The target is the ubiquitin-like autophagy protein ATG12 from rice (Oryza sativa subsp. japonica). The site spans a strand, its neighbouring loops and helix, and the C-terminal tail.

Target sequence: MAAVAAEQKKVVVHFRSTGNAPQLKQSKFKIGGNEKFLKIIDFLRRQIHQDTVFLYVNSAFSPNPDELIIDLYNNFGIDGQLVVNYASSMAWG

Starting antibody Fv: VH: QVQLVQSGAEVKKPGASVKVSCKASGYIFNLAILHWVRQAPGQGLEWMGRIEHQDGLTKYAPRLQDRVTMTRDTSTSTVYMELSSLRSEDTAVYYCARHQVLINRVYWGQGTTVTVSS VL: DVVMTQSPLSLPVTLGQPASISCKSSQSLLDSNGNTLLHWFQQRPGQSPRRLIYKVSNRASGVPDRFSGSGSGTDFTLKISRVEAEDVGVYYCMQSLQSPDTFGQGTRLEIK

Structure prediction before any mutation:
């Protein structure tokens, strides 16, 4: 059985602000496909300096933080990118 | 339609712990913030803390943070609140509130009565 | 902790008449993004609380337009333009700017 040498695939993640969340100066980033979605959550929170933000793909799907970026790309990616929407979530509204 | 169903009433002795569950059903989103709010008999409301359902991030009221733990089970859409080292002043109705962020709606559980008596 | 002070604590009102509830915070509730994190809740007798108003003046889904909120800084008001029988209950203001979230003492609204 030949082992295929696996390189870590990078996925272009396109962050898209919805609602009142701050816009990013740079909205596209290459993230390792073997990273968990949690890394994207933490990254975005640092970039916008807010803990009160949520992330979703497509119109309303919230990935589990443990899902791999490459799996999300394979299921939801479009035109070489994984579009991740984000919006501010204020406690109580 | 979203419903939050909390676990049943509990009677506890001082020094024990209680764990209250709050299960969401219906048209729910995992992008949610769960709050716990309690109300002692004849008293007002007291916020205990919150948990973000997506990543499990918690924030607790400082005067409870040594005794309260909030967790979630994403596979069952259930949140738990555990309060340890119970005292008689912990006697209250405990409510969960779920803020479904995308639609900006807040749903409340029916409340769970916890009675702490010697 | 941010102290929330409501007045009056008991509010008897004639059916069909307006009602007004004051809430004062011990410090400004304005955050760095320009949001004022003051909310109002209603608890009818024997029921769980429900959110009426969020961020001072925004009515929650399903809340009748006879409820309105106003205010800024540290002074806030909930108004009911024409009180109906189903409005009986306790009303709480609450701030979420600083942990812990804190409620006012409650205002009991009754029909006289």
């Amino acid at each position: 059985m030949a082992a295929v040498a696996a390189e870590q695939k990078k996925v272009v993640v396109h962050f898209r602000s919805t609602g009142n969340a701050p816009q990013l100066k740079q909205s596209k980033f290459k993230i390792g496909g073997n990273e968990k979605f949690l890394k994207i959550i933490d990254f975005l929170r640092r970039q916008i300096h807010q803990d009160t933000v949520f992330l979703y793909v497509n119109s309303a799907f919230s990935p589990n933080p443990d899902e791999l970026i490459i799996d999300l790309y394979n299921n939801f990616g479009i035109d070489g990118q994984l579009v991740v929407n984000y919006a501010s979530s204020m406690a109580w509204g | 339609q979203v419903q939050l169903v909390q676990s049943g009433a509990e009677v506890k002795k001082p020094g024990a712990s209680v764990k209250v569950s709050c299960k969401a059903s219906g048209y729910i989103f995992n992008l949610a913030i769960l709050h716990w709010v309690r109300q002692a008999p004849g008293q007002g409301l007291e916020w205990m803390g919150r948990i973000e359902h997506q990543d499990g991030l918690t924030k607790y009221a400082p005067r409870l943070q040594d005794r309260v733990t909030m967790t979630r089970d994403t596979s069952t859409s259930t949140v738990y609140m555990e309060l340890s080292s119970l005292r008689s002043e912990d006697t209250a109705v405990y409510y969960c509130a779920r803020h479904q962020v995308l639609i900006n709606r807040v749903y409340w559980g029916q409340g769970t009565t916890v009675t702490v008596s010697s | 902790d941010v102290v929330m002070t409501q007045s009056p604590l008991s509010l008897p009102v004639t059916l069909g008449q307006p009602a007004s509830i004051s809430c004062k915070s011990s410090q400004s509730l304005l955050d760095s993004n320009g949001n004022t994190l003051l909310h109002w809740f209603q608890q009818r007798p024997g029921q769980s609380p429900r959110r009426l108003i969020y961020k001072v003046s925004n009515r929650a889904s399903g809340v009748p337009d006879r409820f309105s909120g106003s205010g800024s800084g540290t002074d806030f008001t909930l108004k009911i333009s024409r009180v109906e029988a189903e409005d009986v209950g306790v009303y709480y203001c609450m701030q979420s700017l600083q942990s812990p979230d804190t409620f006012g003492q409650g205002t009991r609204l009754e029909i006289k």

All structures and binding outcomes here are computed predictions, with no measurements behind them. Numbering is sequential along each chain and follows no antibody scheme. Binder residues carry VH or VL, and unprefixed residues belong to the target.

In the starting design, the first lead, W92 of the tail lies between VH and VL. The heavy-chain loops cover F54, Y56, A60 and S62 and reach R45 on the helix.

Round 1 combines VH L102V, VH N104H and VL N35F. In CDR-H3, VH L102 rests on F54, Y56 and A60, while the two asparagines graze G93 and M90, respectively. Predicted binding is weaker, and the starting design stays. The variant cannot be placed reliably on the target, so no contacts explain the loss.

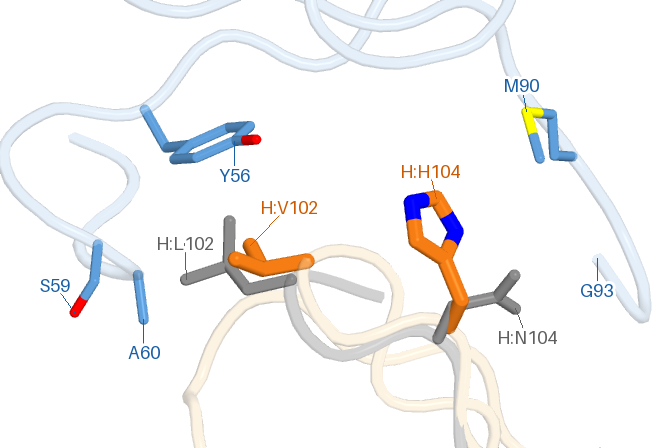
VH L102V and VH N104H near Y56, A60 and G93, with the old binder laid onto the new pose, old side chains gray, new ones orange and target residues blue. Throughout, dashed lines are the polar contacts of just the one model drawn; the text follows the consensus of the predictions, so the two can differ.

Round 2 pairs VH L31P in CDR-H1 with VH H99L in CDR-H3. The original leucine covers F54, Y56 and S62, and the histidine lies against W92. Predicted binding hardly moves, so neither change is kept. Proline retains only F54, while the new leucine meets W92 and G93. Gains nearby, including VH I33 against T52 and F54, may offset the lost packing.

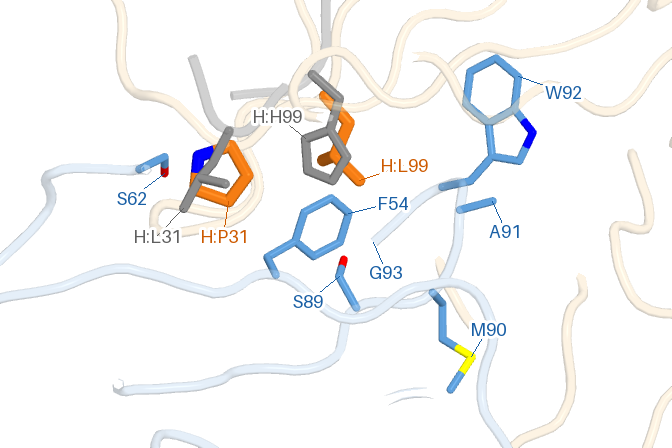
VH H99L and VH L31P with F54, S62 and the tail from S89 to G93.

Round 3 makes VH I28T, VH E52I and VH H99K. VH I28 has no lasting contact, VH E52 in CDR-H2 forms a salt bridge with R45, and VH H99 touches W92. Predicted binding is much stronger, and this becomes the current lead. VH I52 now lies on T52 and F54, VH K99 hydrogen-bonds to S89 and the M90 backbone, and VH H35 gains a bond to the A91 backbone. VH T28 stays out of contact. Covering the aromatic F54 and securing the tail are both plausible benefits, but their shares cannot be separated.

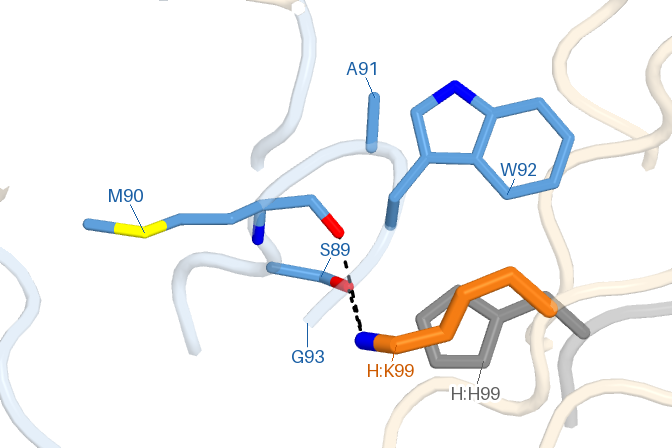
VH H99K beside S89, M90, A91, W92 and G93.

Round 4 tries VH L34N and VL L97A, replacing leucines that make no consistent target contact. Predicted binding is essentially unchanged, and the lead stands. Neither replacement engages the target. Elsewhere, a new salt bridge from VH R50 to D51 may be balanced by lost light-chain packing on M90.

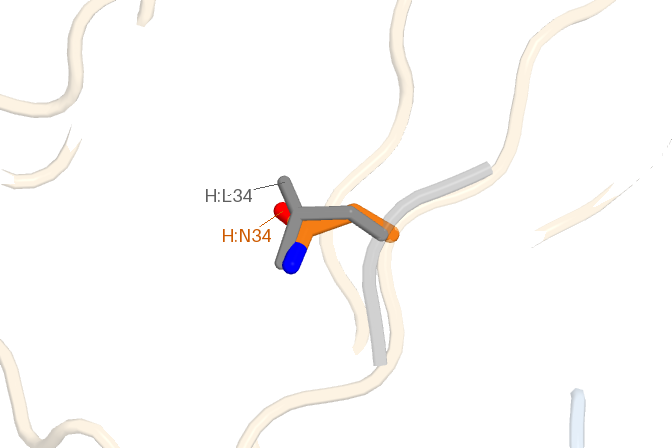
VH L34N, with no target residue near enough to draw.

Round 5 introduces VH F29S and VH Q100E, at loop positions that do not steadily touch the target in the current lead. The result is slightly stronger predicted binding, and both are carried forward. The serine makes no regular contact and the glutamate only brushes S89, leaving the small gain unexplained.

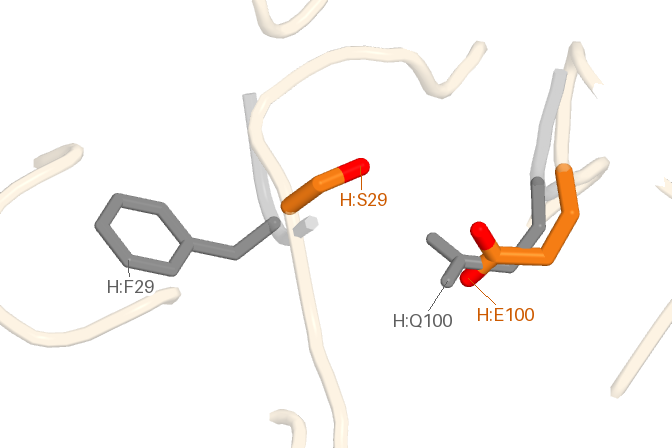
VH F29S and VH Q100E, with no target residue within drawing range.

Round 6 brings together VH L31W, VH I33L and VH N104H. VH L31 spans F54, Y56, A60 and S62, VH I33 sits on T52 and F54, and VH N104 skims G93. Binding is predicted to be weaker, so the set is dropped. Tryptophan keeps only Y56 and A60, and VH L102 loses those same partners. VH L33 adds A91, and the histidine remains marginal. The large indole may be crowding its CDR-H3 neighbour off the surface.

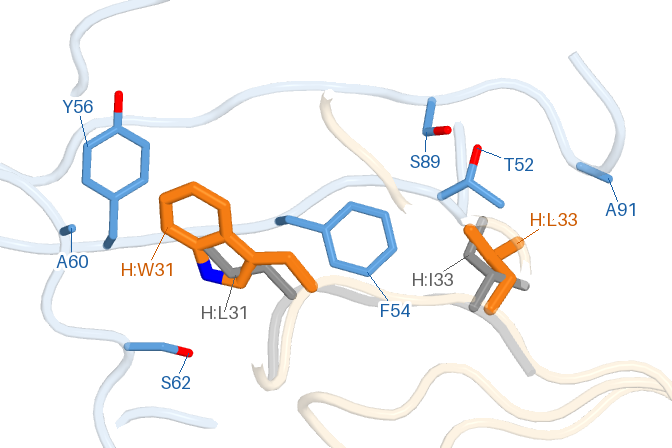
VH L31W and VH I33L with T52, F54, Y56, A60, S62 and A91.

Round 7 tests VH L31P with VH K99L, replacing the leucine over the F54 patch and the lysine bonded to S89. Predicted binding weakens, and the lead is retained. Proline reaches F54 and Y56, VH L99 trades the hydrogen bond for contact with W92 and G93, and VH Q54 loses its bond to S62. These same residues made no difference in round 2, when histidine was the one displaced, so giving up the lysine may be the cost.

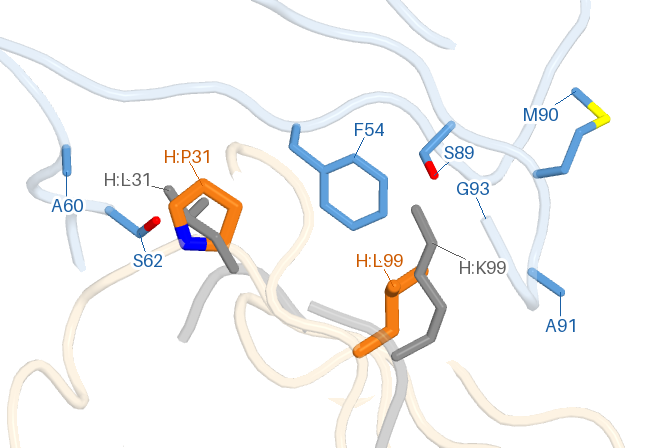
VH L31P and VH K99L near F54, A60, S62, S89 and G93.

Round 8 changes three packing residues through VH V101S, VL N35F and VL M94K. The valine contacts F54 and S89, the asparagine M90, and the methionine W92. Predicted binding is far weaker, and nothing is kept. No dependable pose emerges, so any explanation is tentative. Burying a charge beside W92 and removing nonpolar cover from F54 could both hurt, and VL N35F was also in the poorly placed variant of round 1.

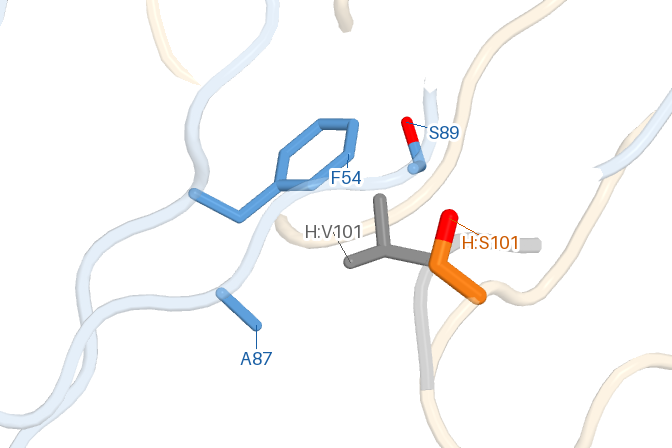
VH V101S with F54, A87 and S89.

In round 9 the changes are VH L31N and VH L57Y. The first leucine covers F54, Y56, A60 and S62, and the second, in CDR-H2, leans on D51. The pair gives weaker predicted binding and is set aside. Asparagine keeps F54 and hydrogen-bonds to S62, while tyrosine contacts R45 and bonds to D51. However, both VH position 31 and VH L102 lose Y56 and A60. New hydrogen bonds, which compete with water, probably fail to repay that nonpolar packing.

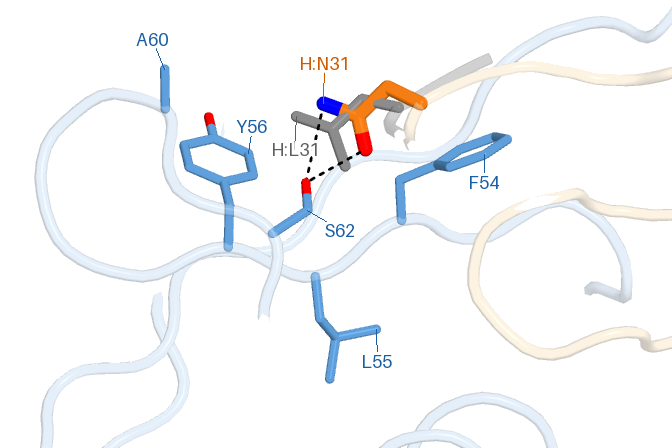
VH L31N beside F54, Y56, A60 and S62.

Round 10 removes two positive charges with VH R50L and VL K55M. The arginine lies at the fringe of D51 and T52, and the CDR-L2 lysine rests against M90 and G93. Predicted binding comes out weaker, leaving the lead in place. Leucine only grazes A91, and methionine has little hold on M90 or G93. Looser tail packing may contribute, as may the loss of a charge near D51, although VH K59 picks up a salt bridge there.

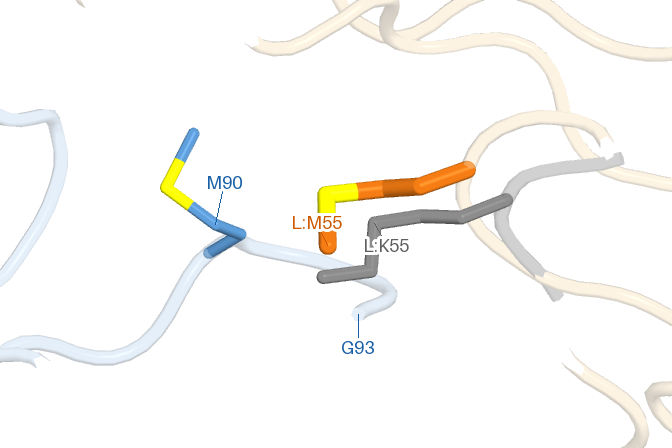
VL K55M next to M90 and G93.

Round 11 applies VH I52L, VH K99D and VH L102F. The isoleucine contacts T52 and F54, the lysine bonds to S89, and the leucine covers Y56 and A60. With weaker predicted binding, the variant is discarded. VH L52 loses F54, while phenylalanine keeps its predecessor's partners. Aspartate bonds to the W92 backbone, and the bond from VH H35 to A91 disappears. Reduced cover on F54 and rearranged tail bonding are both possible causes.

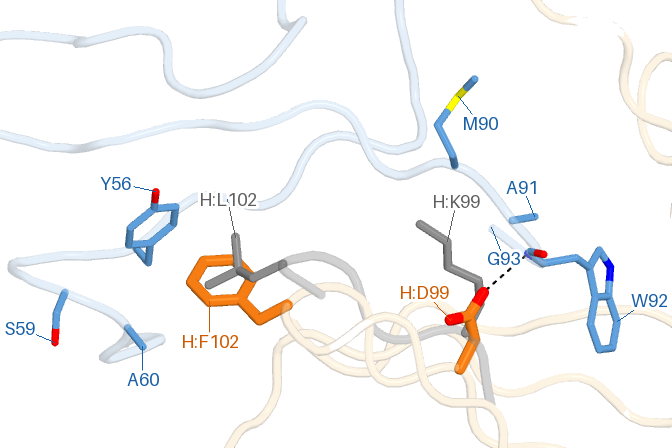
VH K99D and VH L102F with Y56, A60 and the tail from M90 to G93.

Round 12 enlarges two residues flanking F54 through VH I33F and VH V101M. The isoleucine also touches T52, and the valine S89. Predicted binding stays level, and the lead is unchanged. Phenylalanine adds S89, M90 and A91, and methionine adds Y56, while VH I52 loses T52. There seems to be room for larger nonpolar groups here, without a net reward for the added contact.

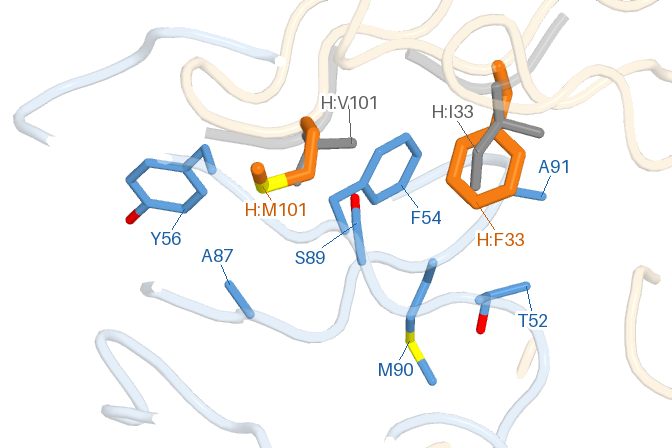
VH I33F and VH V101M among T52, F54, Y56, S89, M90 and A91.

Round 13 alters CDR-H2 with VH I52K, VH Q54V and VH D55E. The isoleucine lies on T52 and F54. The glutamine touches I41 and bonds to S62 and the L55 backbone, and the aspartate pairs with R45 close to L38 and D42. Predicted binding is much weaker, and all three are rejected. Glutamate preserves the salt bridge, but valine touches only P65. Lysine keeps F54 and bonds to the D51 backbone, yet brings its charge close to R45. Repulsion and the missing glutamine bonds are the likeliest penalties.

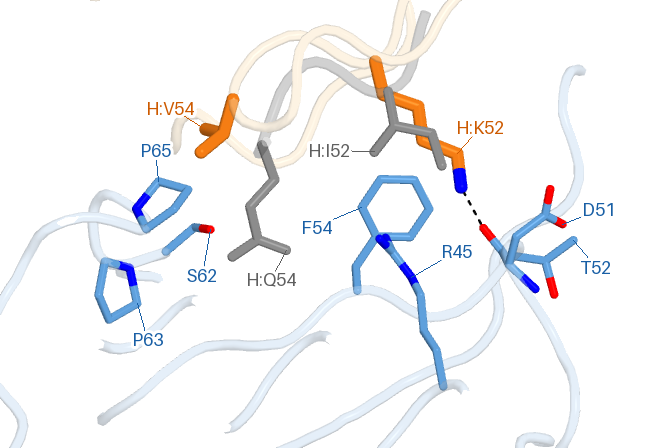
VH Q54V and VH I52K with R45, D51, F54, S62 and P65.

Round 14 couples VH L31P with VH I33L. Both original residues contact F54, with the leucine extending to Y56, A60 and S62 and the isoleucine to T52. There is no appreciable shift in predicted binding, so the lead holds. Proline keeps F54 and Y56, and the new leucine only F54. VH S29 now touches F61 and bonds through its backbone to S62, which may compensate. This tolerance of proline points further toward VH K99L as the liability in round 7.

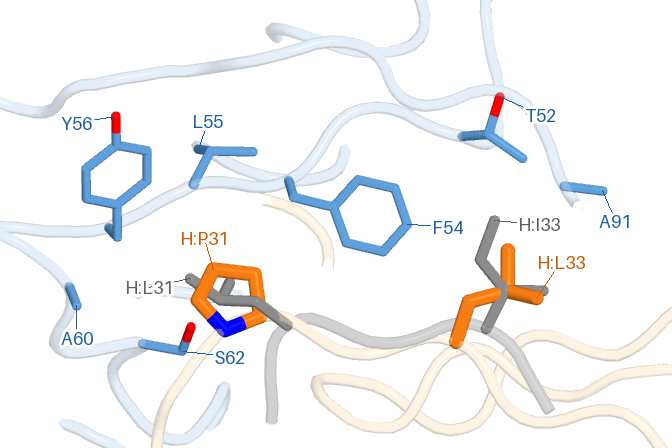
VH L31P and VH I33L near T52, F54, Y56, A60 and S62.

Round 15 makes VH K99I and VL H39L. The lysine hydrogen-bonds to S89, and the CDR-L1 histidine sits against W92. Far stronger predicted binding makes this the current lead. Both new side chains contact W92, joined by framework residue VH V37, although some light-chain contact with M90 and G93 is lost. A better-fitting nonpolar pocket around the indole is the likely reason. Neither change is isolated, and leucine at VH position 99 brought no gain in earlier combinations, so side-chain shape or the accompanying VL change may matter.

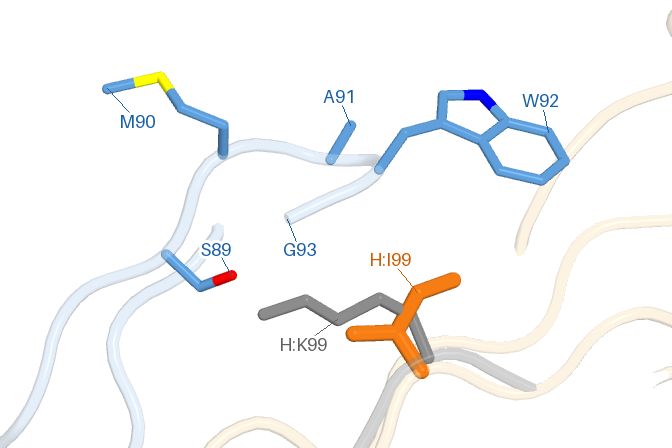
VH K99I beside the tail from S89 to G93.

Round 16 changes CDR-H3 with VH I99Y, VH I103T and VH R105M. Of the three original residues, only VH I99 steadily meets the target, at W92. Predicted binding is weaker, and the changes are not adopted. Tyrosine retains W92, adds G93 and bonds to S89, while the other two stay out of contact. VH V101 loses S89, suggesting that the ring crowds the loop, though the other changes could also affect its shape.

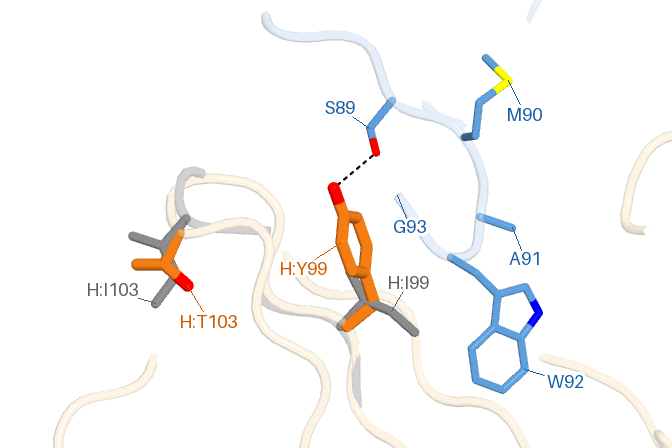
VH I99Y and VH I103T with S89, M90, A91, W92 and G93.

Round 17 pairs VH L31M with VL D101M. The leucine covers F54, Y56, A60 and S62, and the CDR-L3 aspartate hydrogen-bonds to W92. Predicted binding weakens sharply, and the lead stays. VH M31 keeps all but S62, VL M101 touches A91 without bonding to W92, and VH L102 loses Y56 and A60. Depriving the indole NH of its partner is a plausible cause, though disturbed heavy-chain packing may share the blame.

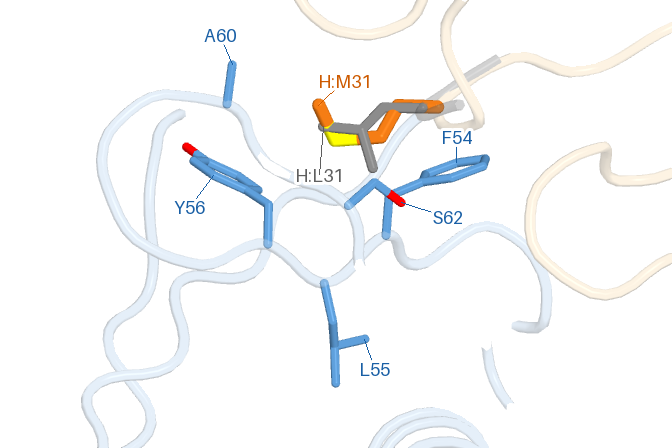
VH L31M near F54, Y56, A60 and S62.

The best design overall is the lead from round 15, which differs from the start by VH I28T, VH F29S, VH E52I, VH H99I, VH Q100E and VL H39L. Its predicted binding is far stronger than the starting design's, and its interface is modelled with confidence.

Final sequence: VH: QVQLVQSGAEVKKPGASVKVSCKASGYTSNLAILHWVRQAPGQGLEWMGRIIHQDGLTKYAPRLQDRVTMTRDTSTSTVYMELSSLRSEDTAVYYCARIEVLINRVYWGQGTTVTVSS VL: DVVMTQSPLSLPVTLGQPASISCKSSQSLLDSNGNTLLLWFQQRPGQSPRRLIYKVSNRASGVPDRFSGSGSGTDFTLKISRVEAEDVGVYYCMQSLQSPDTFGQGTRLEIK

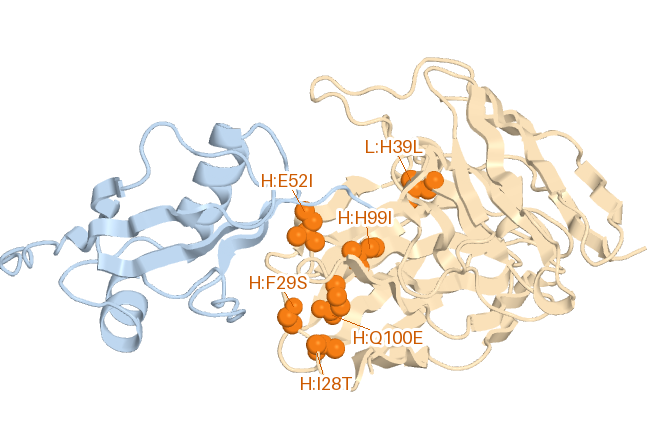
The whole final complex, with the target pale blue, the binder pale orange and side chains that differ from the start as orange spheres.

The predictions favor a largely nonpolar pocket for W92 with well-placed polar partners. VH V37, VH A97, VH I99 and VH W108 line it together with VL L39, VL F41 and VL M94. VL D101 bonds to the indole, while VH H35 and VL R51 hold the tail's backbone.

Across T52, F54, Y56 and A60, they favor medium-sized aliphatic side chains: VH L31, VH I33, VH I52, VH V101 and VH L102. Extra bulk is tolerated at VH positions 33 and 101 without benefit. The adjoining edge suits polar residues, with VH Q54 bonding to L55 and S62, VH D55 pairing with R45, and VH R50 pairing with D51.

The warnings all come from combined changes and so remain inferences. The predictions disfavor lysine at VL position 94 beside W92 or at VH position 52 near R45, and the removal of hydrogen bonds made by VL D101 or VH Q54. They also argue against VL N35F, tryptophan or asparagine at VH position 31, and aspartate or tyrosine at VH position 99. Added contacts offer little predicted benefit when they displace packing already in place.